The starting design was a 125-residue nanobody, modelled against the antibiotic biosynthesis monooxygenase of Burkholderia.

Target: MSKVDHHSRNCEQEVMLVISIQTLPGKGHEQIAAYEKLAPLVRAEQGCLQYDLHSVVGDENRFVLIERWASTEALAAHDVTPHMIAADAHSPTFRAAPARVLQLAPDSLA

Starting nanobody: EVQLVESGGGVVQPGGSLRLSCAASGFTFSGYWMSWVRQAPGKGPEWVSSIGRRGFLKLYADSVKGRFTISRDNSKNTLYLQMNSLRPEDTALYYCARDEVYISGGSIIPYFDHSSQGTLVTVSS

The two are predicted to dock like this:
Amino acid sequence: MSKVDHHSRNCEQEVMLVISIQTLPGKGHEQIAAYEKLAPLVRAEQGCLQYDLHSVVGDENRFVLIERWASTEALAAHDVTPHMIAADAHSPTFRAAPARVLQLAPDSLA
Amino acid sequence: EVQLVESGGGVVQPGGSLRLSCAASGFTFSGYWMSWVRQAPGKGPEWVSSIGRRGFLKLYADSVKGRFTISRDNSKNTLYLQMNSLRPEDTALYYCARDEVYISGGSIIPYFDHSSQGTLVTVSS
């Protein structure tokens, strides 16, 4: 087994994600239901600072999920939770494509 | 059976580029973190980069940050490593590994339970 070290830098390493979601036509309610089931579990994870789903005005099949995590380590732990593995196995049944993810700097440029 | 088969190695000048591929079969590729590891002649293995299940979360060794990009295409069961601005010290046997990542004490700890045989990358003037 190779020994490796994934040190964060010696500054705050908050991770902010914007996730664009497109559902199949008429399946927006399934995205909402999945989020309502999942969100309490995700928000209880250590290092979860924000996990908020927004609908897009004018498009019932489009959503944006805003996530903030205290560290890369917290996000990695989130990625391997049983509830996320199950949710990711289920989401293709109602999504038109895999979600698109952007990582943003946590502070605004101003 | 788990199989990982890599390709894309070769000889390149300093400053050049190569792209490595790793084809996976025999397991649910999208359910695992994947990593690239390299081993220079006469040295031990060195972790290069890791990528999370969805292809978003990417980690790099300090020695390759800004020059190498890991990616994956879960629809093709394929892992990639784009290597730019190559240096003689990047010369090594490169192999991909399936990664049983776990979190201990705030650290992301890789655990490679299967790996490929490797493809040689030689950077020489």
């Amino acid at each position: 087994m190779s020994k490796v070290d994934h040190h964060s830098r010696n500054c705050e390493q908050e991770v902010m994600l914007v996730i664009s979601i497109q559902t199949l036509p008429g399946k927006g309610h399934e995205q909402i239901a999945a989020y309502e089931k999942l969100a309490p579990l995700v928000r209880a994870e250590q290092g979860c600072l924000q996990y908020d789903l927004h609908s897009v005005v004018g498009d019932e099949n489009r959503f944006v999920l805003i996530e903030r995590w205290a560290s890369t380590e917290a996000l990695a732990a989130h990625d391997v939770t049983p509830h996320m593995i199950a949710a990711d196995a289920h989401s293709p049944t109602f999504r038109a494509a895999p979600a698109r993810v952007l990582q943003l700097a946590p502070d605004s440029l101003a | 059976e788990v199989q990982l088969v890599e390709s894309g190695g070769g000889v390149v000048q300093p400053g050049g580029s190569l792209r490595l591929s790793c084809a996976a079969s025999g397991f649910t590729f999208s359910g695992y973190w994947m990593s690239w590891v390299r081993q220079a002649p006469g040295k031990g293995p060195e972790w290069v980069s890791s990528i999370g299940r969805r292809g978003f979360l990417k980690l790099y060794a300090d020695s390759v940050k800004g020059r190498f990009t890991i990616s994956r295409d879960n629809s093709k069961n394929t892992l990639y490593l784009q290597m730019n601005s190559l240096r003689p010290e990047d010369t090594a046997l490169y192999y991909c590994a399936r990664d049983e990542v776990y979190i201990s004490g705030g650290s992301i700890i890789p655990y490679f339970d299967h790996s490929s045989q490797g493809t040689l990358v030689t950077v020489s003037s």

Residues are numbered sequentially along each chain, without an antibody scheme. On the target's helices, binder Trp33, Leu57, Ile103 and Ile108 surrounded Ala76, while Arg53 and Arg54 met an acidic patch around Asp79. Binder Phe56 lay against the target's strands, and Trp47, Pro110 and Phe112 met its N-terminal segment.

All structures and outcomes here were computed rather than measured, with each change judged from its predicted interface. Every swap was made in the best nanobody so far, the incumbent, and the contact partners named are always the target's.

## Design 1

We began with Ser50→Asn, Ser107→Ala and Ile108→Arg. The serines had only grazed the target, whereas Ile108 had rested on His6, Thr72, Glu73 and Ala76. Predicted binding strength fell far below the incumbent's. No reliable pose emerged, perhaps because a charged arginine fitted poorly where a compact hydrocarbon had sat.

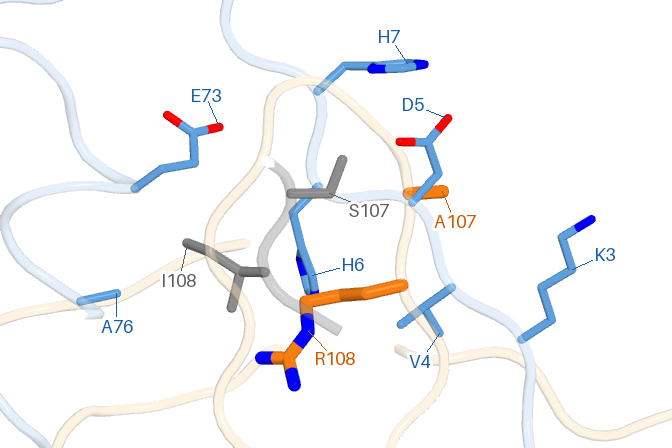
Ile108→Arg and Ser107→Ala are overlaid on the earlier pose near target His6, Glu73 and Ala76, with old side chains gray, new ones orange and target residues blue. The close-ups each come from a single predicted structure, whose polar contacts are dashed; the text goes by what most predictions agree on, which may be fewer bonds.

## Design 2

Phe56→Tyr added a hydroxyl to the ring touching target Leu17 and Val101, and Tyr111→Glu changed a residue with no steady partner. This variant was predicted to bind less tightly than the incumbent. Tyr56 kept both contacts and Glu111 gained none, so the contacts left the loss unexplained.

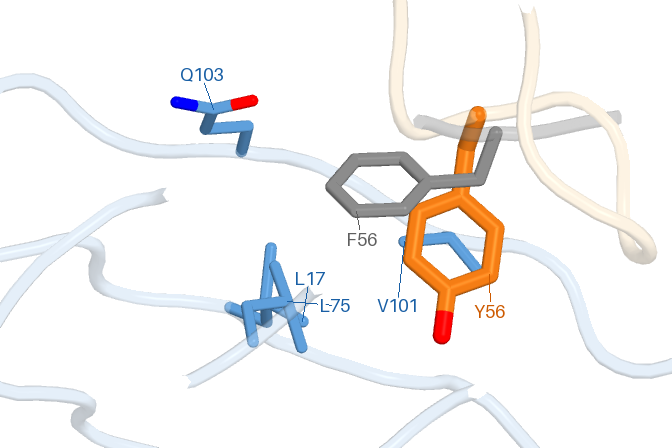
Phe56→Tyr is shown with target Leu17 and Val101.

## Design 3

Next came Arg53→Ala, Arg54→His and Gly106→Ile. Both arginines had formed salt bridges to target Asp79, Arg53 also to Asp88, and Gly106 had brushed Glu73. The swaps were predicted to strongly disfavor complex formation. The nanobody found no convincing placement, plausibly because the acidic patch had lost its positive partners.

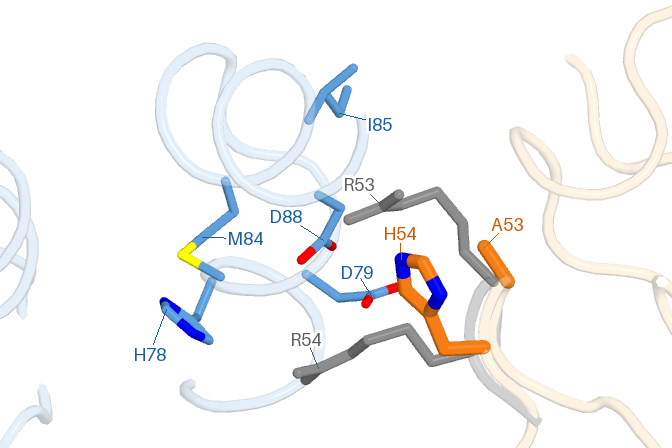
Arg53→Ala and Arg54→His are overlaid on the earlier pose near target Asp79 and Asp88.

## Design 4

Phe56→Tyr returned with Ser104→Gly and Tyr111→Pro. Only Phe56 had made steady contacts, with target Leu17 and Val101. Computed binding strength was far lower than the incumbent's. The pose was uncertain. Glycine loosens a backbone and proline restricts it, so together they may have reshaped the long binding loop.

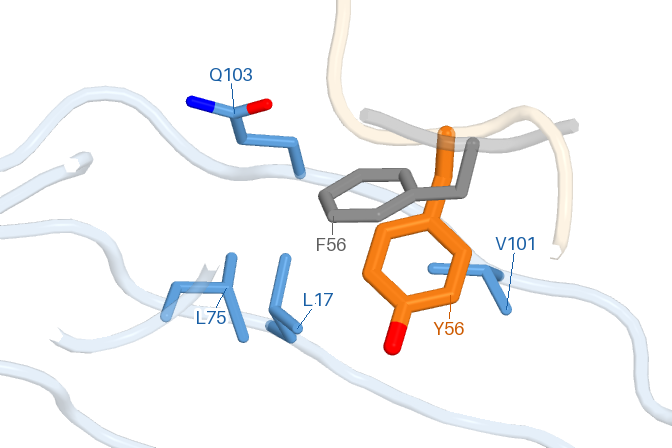
Phe56→Tyr appears with target Leu17 and Val101.

## Design 5

Ser50→Ile and Gly106→Arg replaced residues skimming target His6 and Glu73, while Arg54→Tyr removed a charge paired with Asp79. The variant was expected to bind much less tightly. It had no dependable pose, possibly reflecting the lost salt bridge or crowding at two formerly small positions.

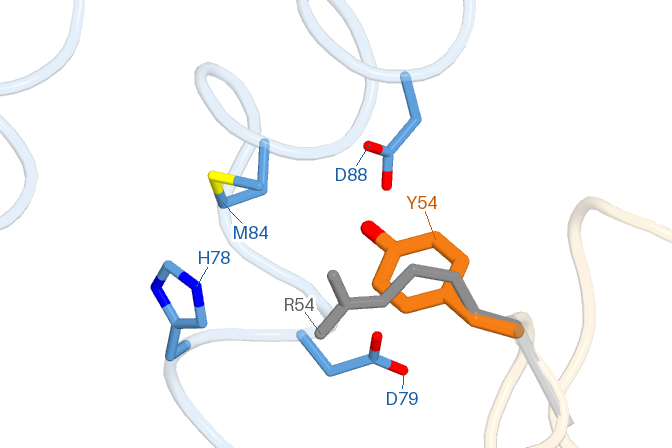
Arg54→Tyr is overlaid on the earlier pose near target Asp79 and Asp88.

## Design 6

Gly52→Ser came with Pro110→Ile. The glycine had grazed target Asp79, and the proline had leaned on Val4 and His6. The pair was predicted to favor complex formation, and this became the incumbent. Both new residues touched only lightly, but binder Trp33 now packed against Asp79, and Pro45 replaced Trp47 against Val4. Removing proline may have let the loop settle, though neither swap was tested alone.

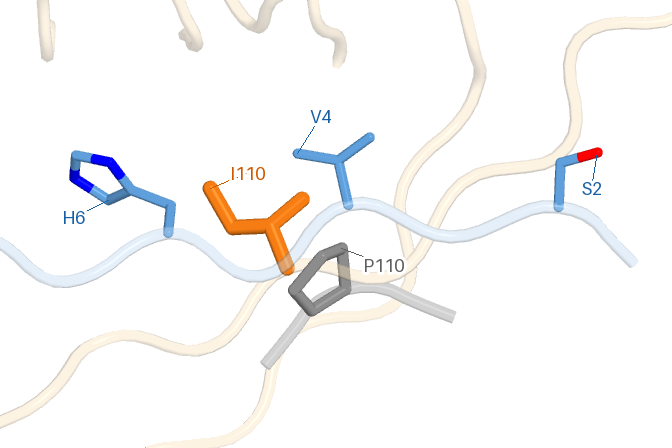
Pro110→Ile is shown with target Val4 and His6.

## Design 7

Ser107→Lys and Ile110→Met lengthened residues that had brushed target His7 and Glu73, and Val4 through His6, respectively. Predicted binding strength was about level with the incumbent, which stayed. Lys107 lay against His7 and Met110 made a backbone hydrogen bond with Val4, yet these added contacts brought no clear benefit.

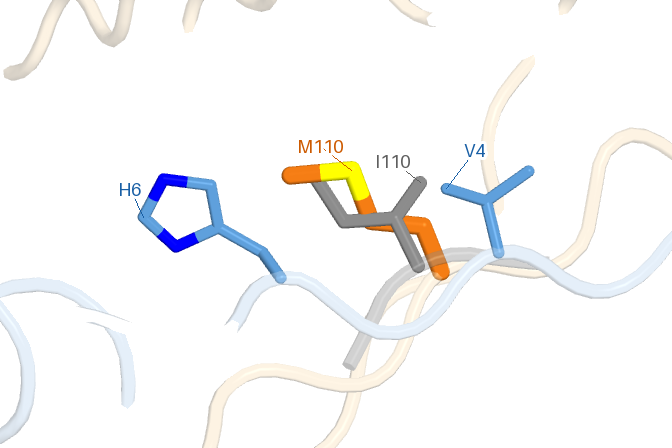
Ile110→Met appears with target Val4 and His6.

## Design 8

Phe56→Tyr, Tyr111→Asp and Phe112→His altered three aromatics. The first had touched target Ile19 and Val101, the second Lys3, the third Val4. The variant was predicted to bind more tightly and took over as incumbent.

The pose shifted. Tyr56 added Leu17, Asp111 stayed against Lys3, His112 bonded backbone to backbone with Ser2, and binder Asp62 formed a salt bridge with Arg9. An acid beside lysine may have helped, but the credit belonged to the set.

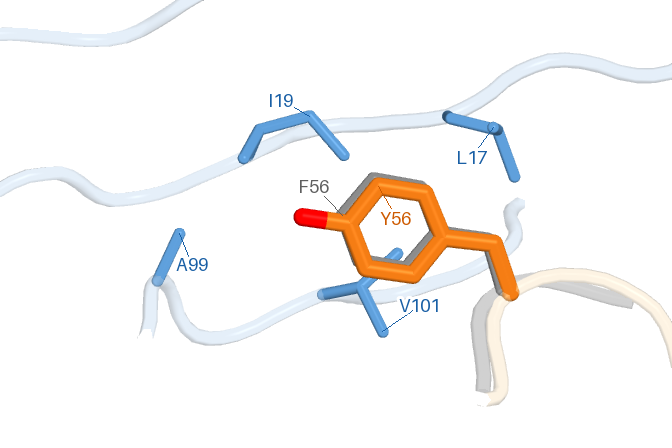
Phe56→Tyr is shown with target Leu17, Ile19 and Val101.

## Design 9

Ser107→Thr, Asp111→Pro and His112→Phe all faced the target's N-terminal segment. Ser107 had hydrogen-bonded to Asp5 and His7, Asp111 had touched Lys3, and His112 had held Ser2. Modelling suggested that the swaps strongly disfavored complex formation. No clear pose remained. As in design 4, proline at 111 may have distorted the loop.

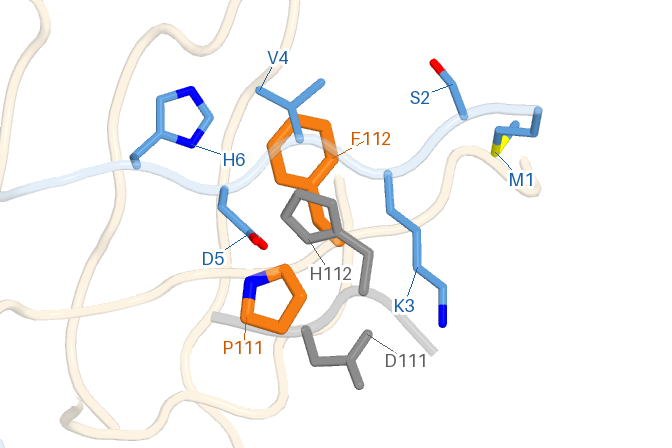
His112→Phe and Asp111→Pro appear with target Met1 through His6.

## Design 10

Here His112→Phe accompanied Gly31→Asp and Ser107→Val. His112 had bonded to target Ser2, Ser107 to Asp5 and His7, and Gly31 had lacked a steady partner. Computed binding strength roughly matched the incumbent's, so nothing was carried forward. Val107 and Phe112 made only glancing contacts, and Asp31 nothing steady. Why losing those hydrogen bonds cost so little was unclear.

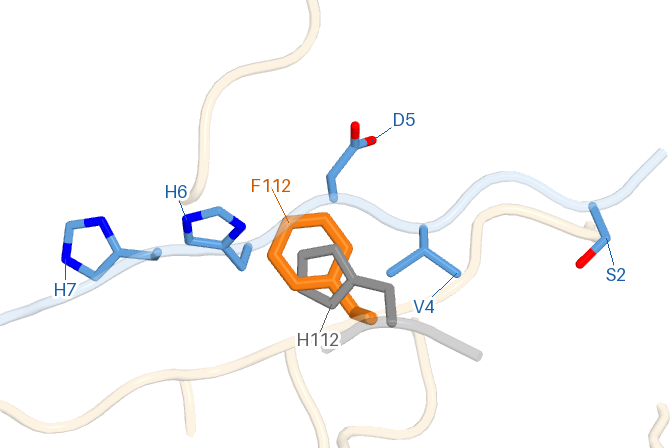
His112→Phe is shown with target Ser2 and Val4.

## Design 11

Arg53→Asn, Leu57→Asp and Val101→Ser faced the target's helices. Arg53 had bridged Asp79 and Asp88, Leu57 had covered Thr72, Leu75 and Ala76, and the binder's Val101 had met Val80. The variant was predicted to bind far less tightly. Its placement was unresolved, probably because charge pairing and nonpolar packing were removed together.

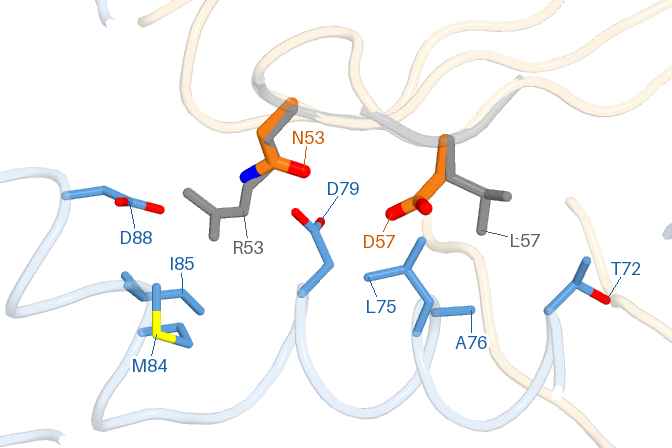
Arg53→Asn and Leu57→Asp are overlaid on the earlier pose near target Leu75, Asp79 and Asp88.

## Design 12

Arg53→Trp replaced the same bridging arginine, alongside Ile109→Tyr and Ile110→Leu. Ile109 had touched target Lys3 and Asp5, and Ile110 had bonded to Val4's backbone. Complex formation was predicted to suffer greatly. No trustworthy pose appeared. Tryptophan offers surface but no charge, so it likely suited the aspartates poorly.

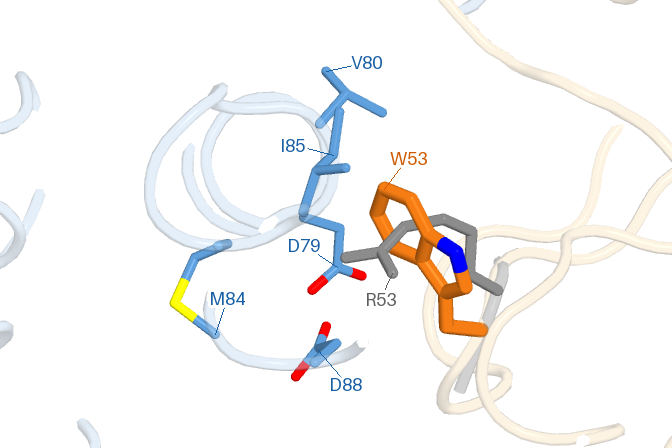
Arg53→Trp appears with target Asp79, Ile85 and Asp88.

## Design 13

Arg53→Met joined Ile103→Met and Ile108→Thr. The arginine had paired with both aspartates and rested on target Ile85, while the isoleucines had flanked Ala76. Expected binding strength dropped far below the incumbent's. The pose was undetermined. Methionine kept much of arginine's reach without its charge, and threonine may have weakened the nonpolar cover.

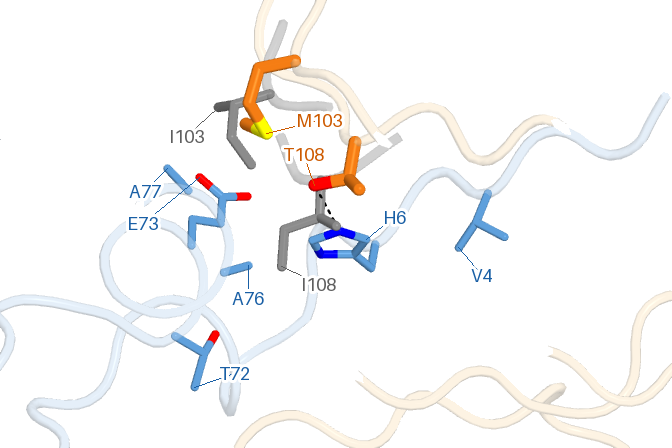
Ile108→Thr and Ile103→Met are shown with target His6, Ala76 and Ala77.

## Design 14

Then came Trp33→His, Arg54→Lys and Gly106→Gln. Trp33 had covered target Ala76 and hydrogen-bonded to Asp79, Arg54 had paired with Asp79 and Asp88, and Gly106 had skimmed His7 and Glu73. The variant was modelled as binding much less tightly.

In a different pose, His33 kept only Ala76, Lys54 touched Asp88 without a salt bridge, and Gln106's backbone bonded to Gln46. Keeping a ring and a positive charge was apparently not enough to hold Asp79.

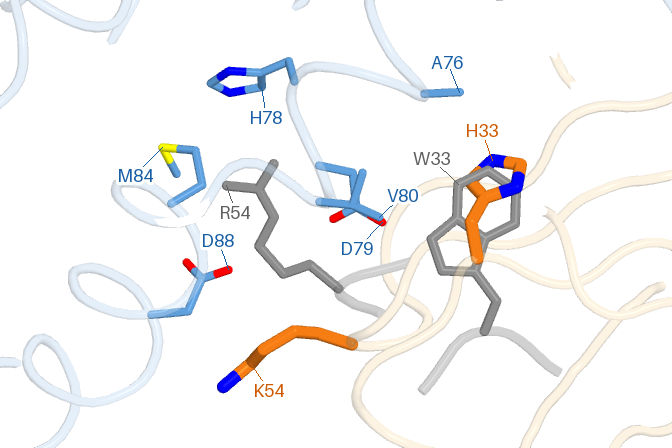
Trp33→His and Arg54→Lys appear with target Ala76, Asp79 and Asp88.

## Design 15

Gly31→Asp and His112→Phe were tried again, now with Lys58→Leu. Only His112 had had a steady partner, target Ser2. These swaps were predicted to favor complex formation, giving a new incumbent.

Phe112 kept the backbone bond to Ser2 and spread across Met1 through Val4. Asp31 grazed Ile85, and Leu58 made no steady contact. Design 10 differed only in having Val107 and Lys58, so retaining Ser107, adding Leu58, or both made the difference. The serine may have held the segment where the ring could cover it.

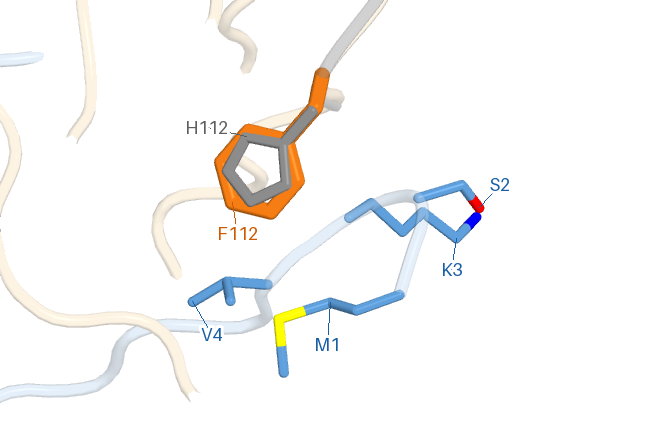
His112→Phe is shown with target Met1 through Val4.

## Design 16

Tyr102→Gly, Ile103→Val and Ile108→Lys followed. Tyr102 had brushed target Lys3, Ile103 had covered Ala76 and Ala77, and Ile108 had met Thr72, Glu73 and Ala76. Predicted binding strength was far lower than the incumbent's. Gly102 had no steady partner, Val103 merely grazed Val80, and Lys108 held His6 but left the helix. Uncovering the alanines was a likely cost.

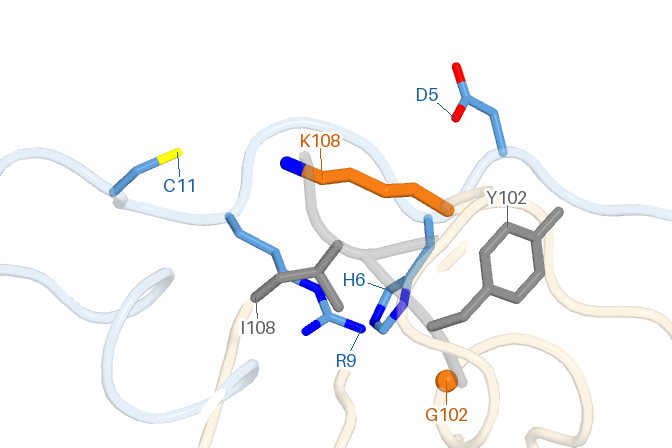
Ile108→Lys and Tyr102→Gly appear near target Asp5 and His6, with the old binder overlaid on the new pose.

## Design 17

Asp31→Gly and Ile109→Thr changed a light touch on target Ile85 and a firmer one on Asp5. The variant was expected to bind less tightly. Gly31 lost contact, Thr109 only skimmed Lys3 and Val4, and binder Ile108 left Thr72. The smaller threonine may have loosened the loop, though the reversion could also have mattered.

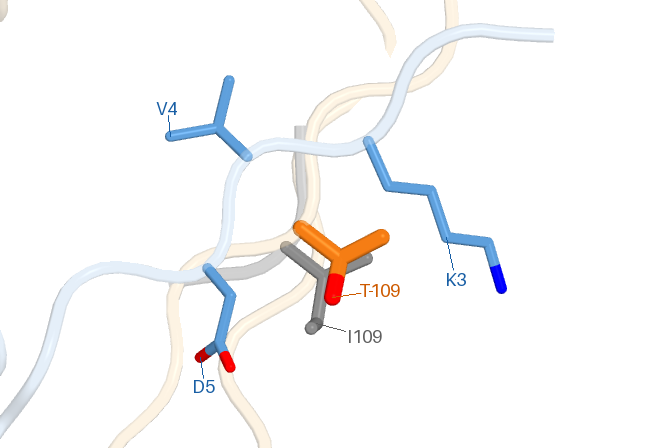
Ile109→Thr is shown with target Lys3, Val4 and Asp5.

## Design 18

The next swaps were Gly106→Tyr, Ser107→Thr and Phe112→Pro. Gly106 and Ser107 had hydrogen-bonded to target His7 and Asp5, respectively, and Phe112 had covered Met1 through Val4. The set was predicted to disfavor complex formation. Both bonds vanished, and Pro112, lacking a backbone NH, touched only Met1. The hold on the N-terminal segment had probably slackened.

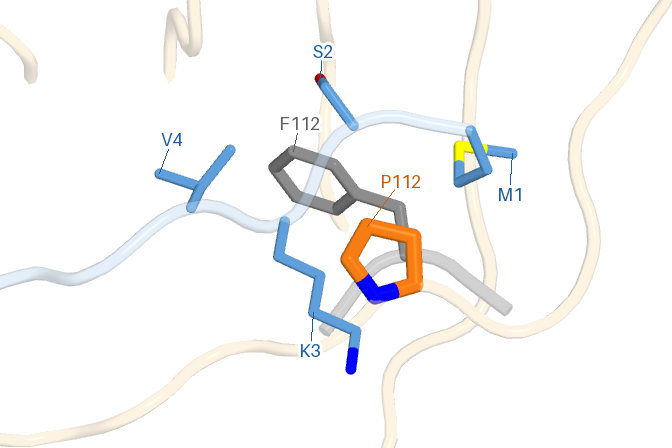
Phe112→Pro appears with target Met1 through Val4.

## Design 19

Trp33→Arg was paired with Ile109→Tyr. Trp33 had rested on target Ala76 and Val80 while bonding to Asp79, and Ile109 had touched Asp5. Computed binding strength was far below the incumbent's. In a shifted pose, Arg33 kept only Ala76 and Tyr109 had no steady contact. Like histidine earlier, arginine seemed unable to supply tryptophan's broad face and well-placed hydrogen bond, although neither was tried alone.

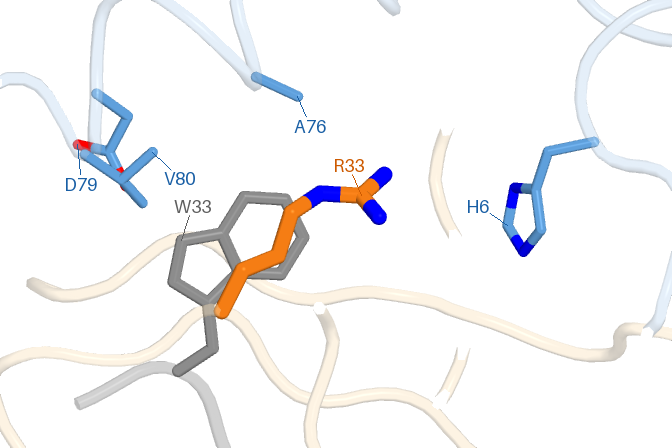
Trp33→Arg is shown with target Ala76, Asp79 and Val80.

## What this target wanted

Design 15 was the best overall, with a confidently modelled interface and far better predicted binding than the start. It carried Gly31→Asp, Gly52→Ser, Phe56→Tyr, Lys58→Leu, Pro110→Ile and Tyr111→Asp, with position 112 back at phenylalanine.

Final nanobody: EVQLVESGGGVVQPGGSLRLSCAASGFTFSDYWMSWVRQAPGKGPEWVSSISRRGYLLLYADSVKGRFTISRDNSKNTLYLQMNSLRPEDTALYYCARDEVYISGGSIIIDFDHSSQGTLVTVSS

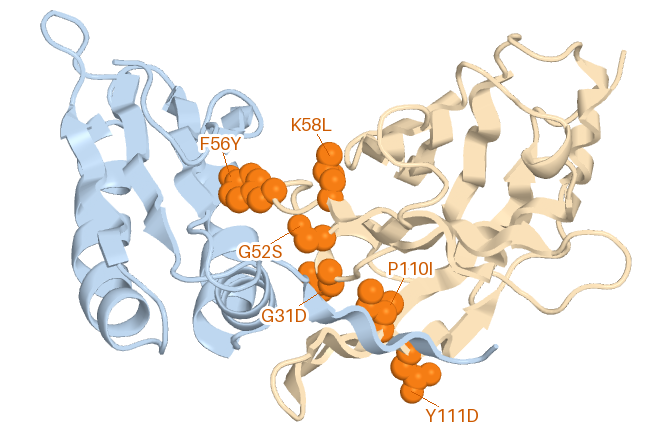
The final complex is shown with the target pale blue, the binder pale orange and side chains that differ from the start as orange spheres.

On the target's helices, the predictions favored binder arginines at 53 and 54 facing Asp79 and Asp88, and tryptophan at 33 combining packing with a bond to Asp79. They also favored nonpolar side chains at binder positions 57, 101, 103 and 108 over the surface around Ala76 and Val80. An aromatic at 56 covered target Ile19 and Val101.

Along the target's N-terminal segment, they favored a loop pairing backbone to backbone through binder positions 108, 110 and 112. Small Gly106 and Ser107 added hydrogen bonds, Ile109 and Phe112 supplied packing, and Asp111 sat beside target Lys3.

Because the swaps came in groups, the warnings about single positions remained inferences. The predictions argued against removing the arginines, replacing Trp33, putting charge at 57 or 108, and placing proline at 110 through 112.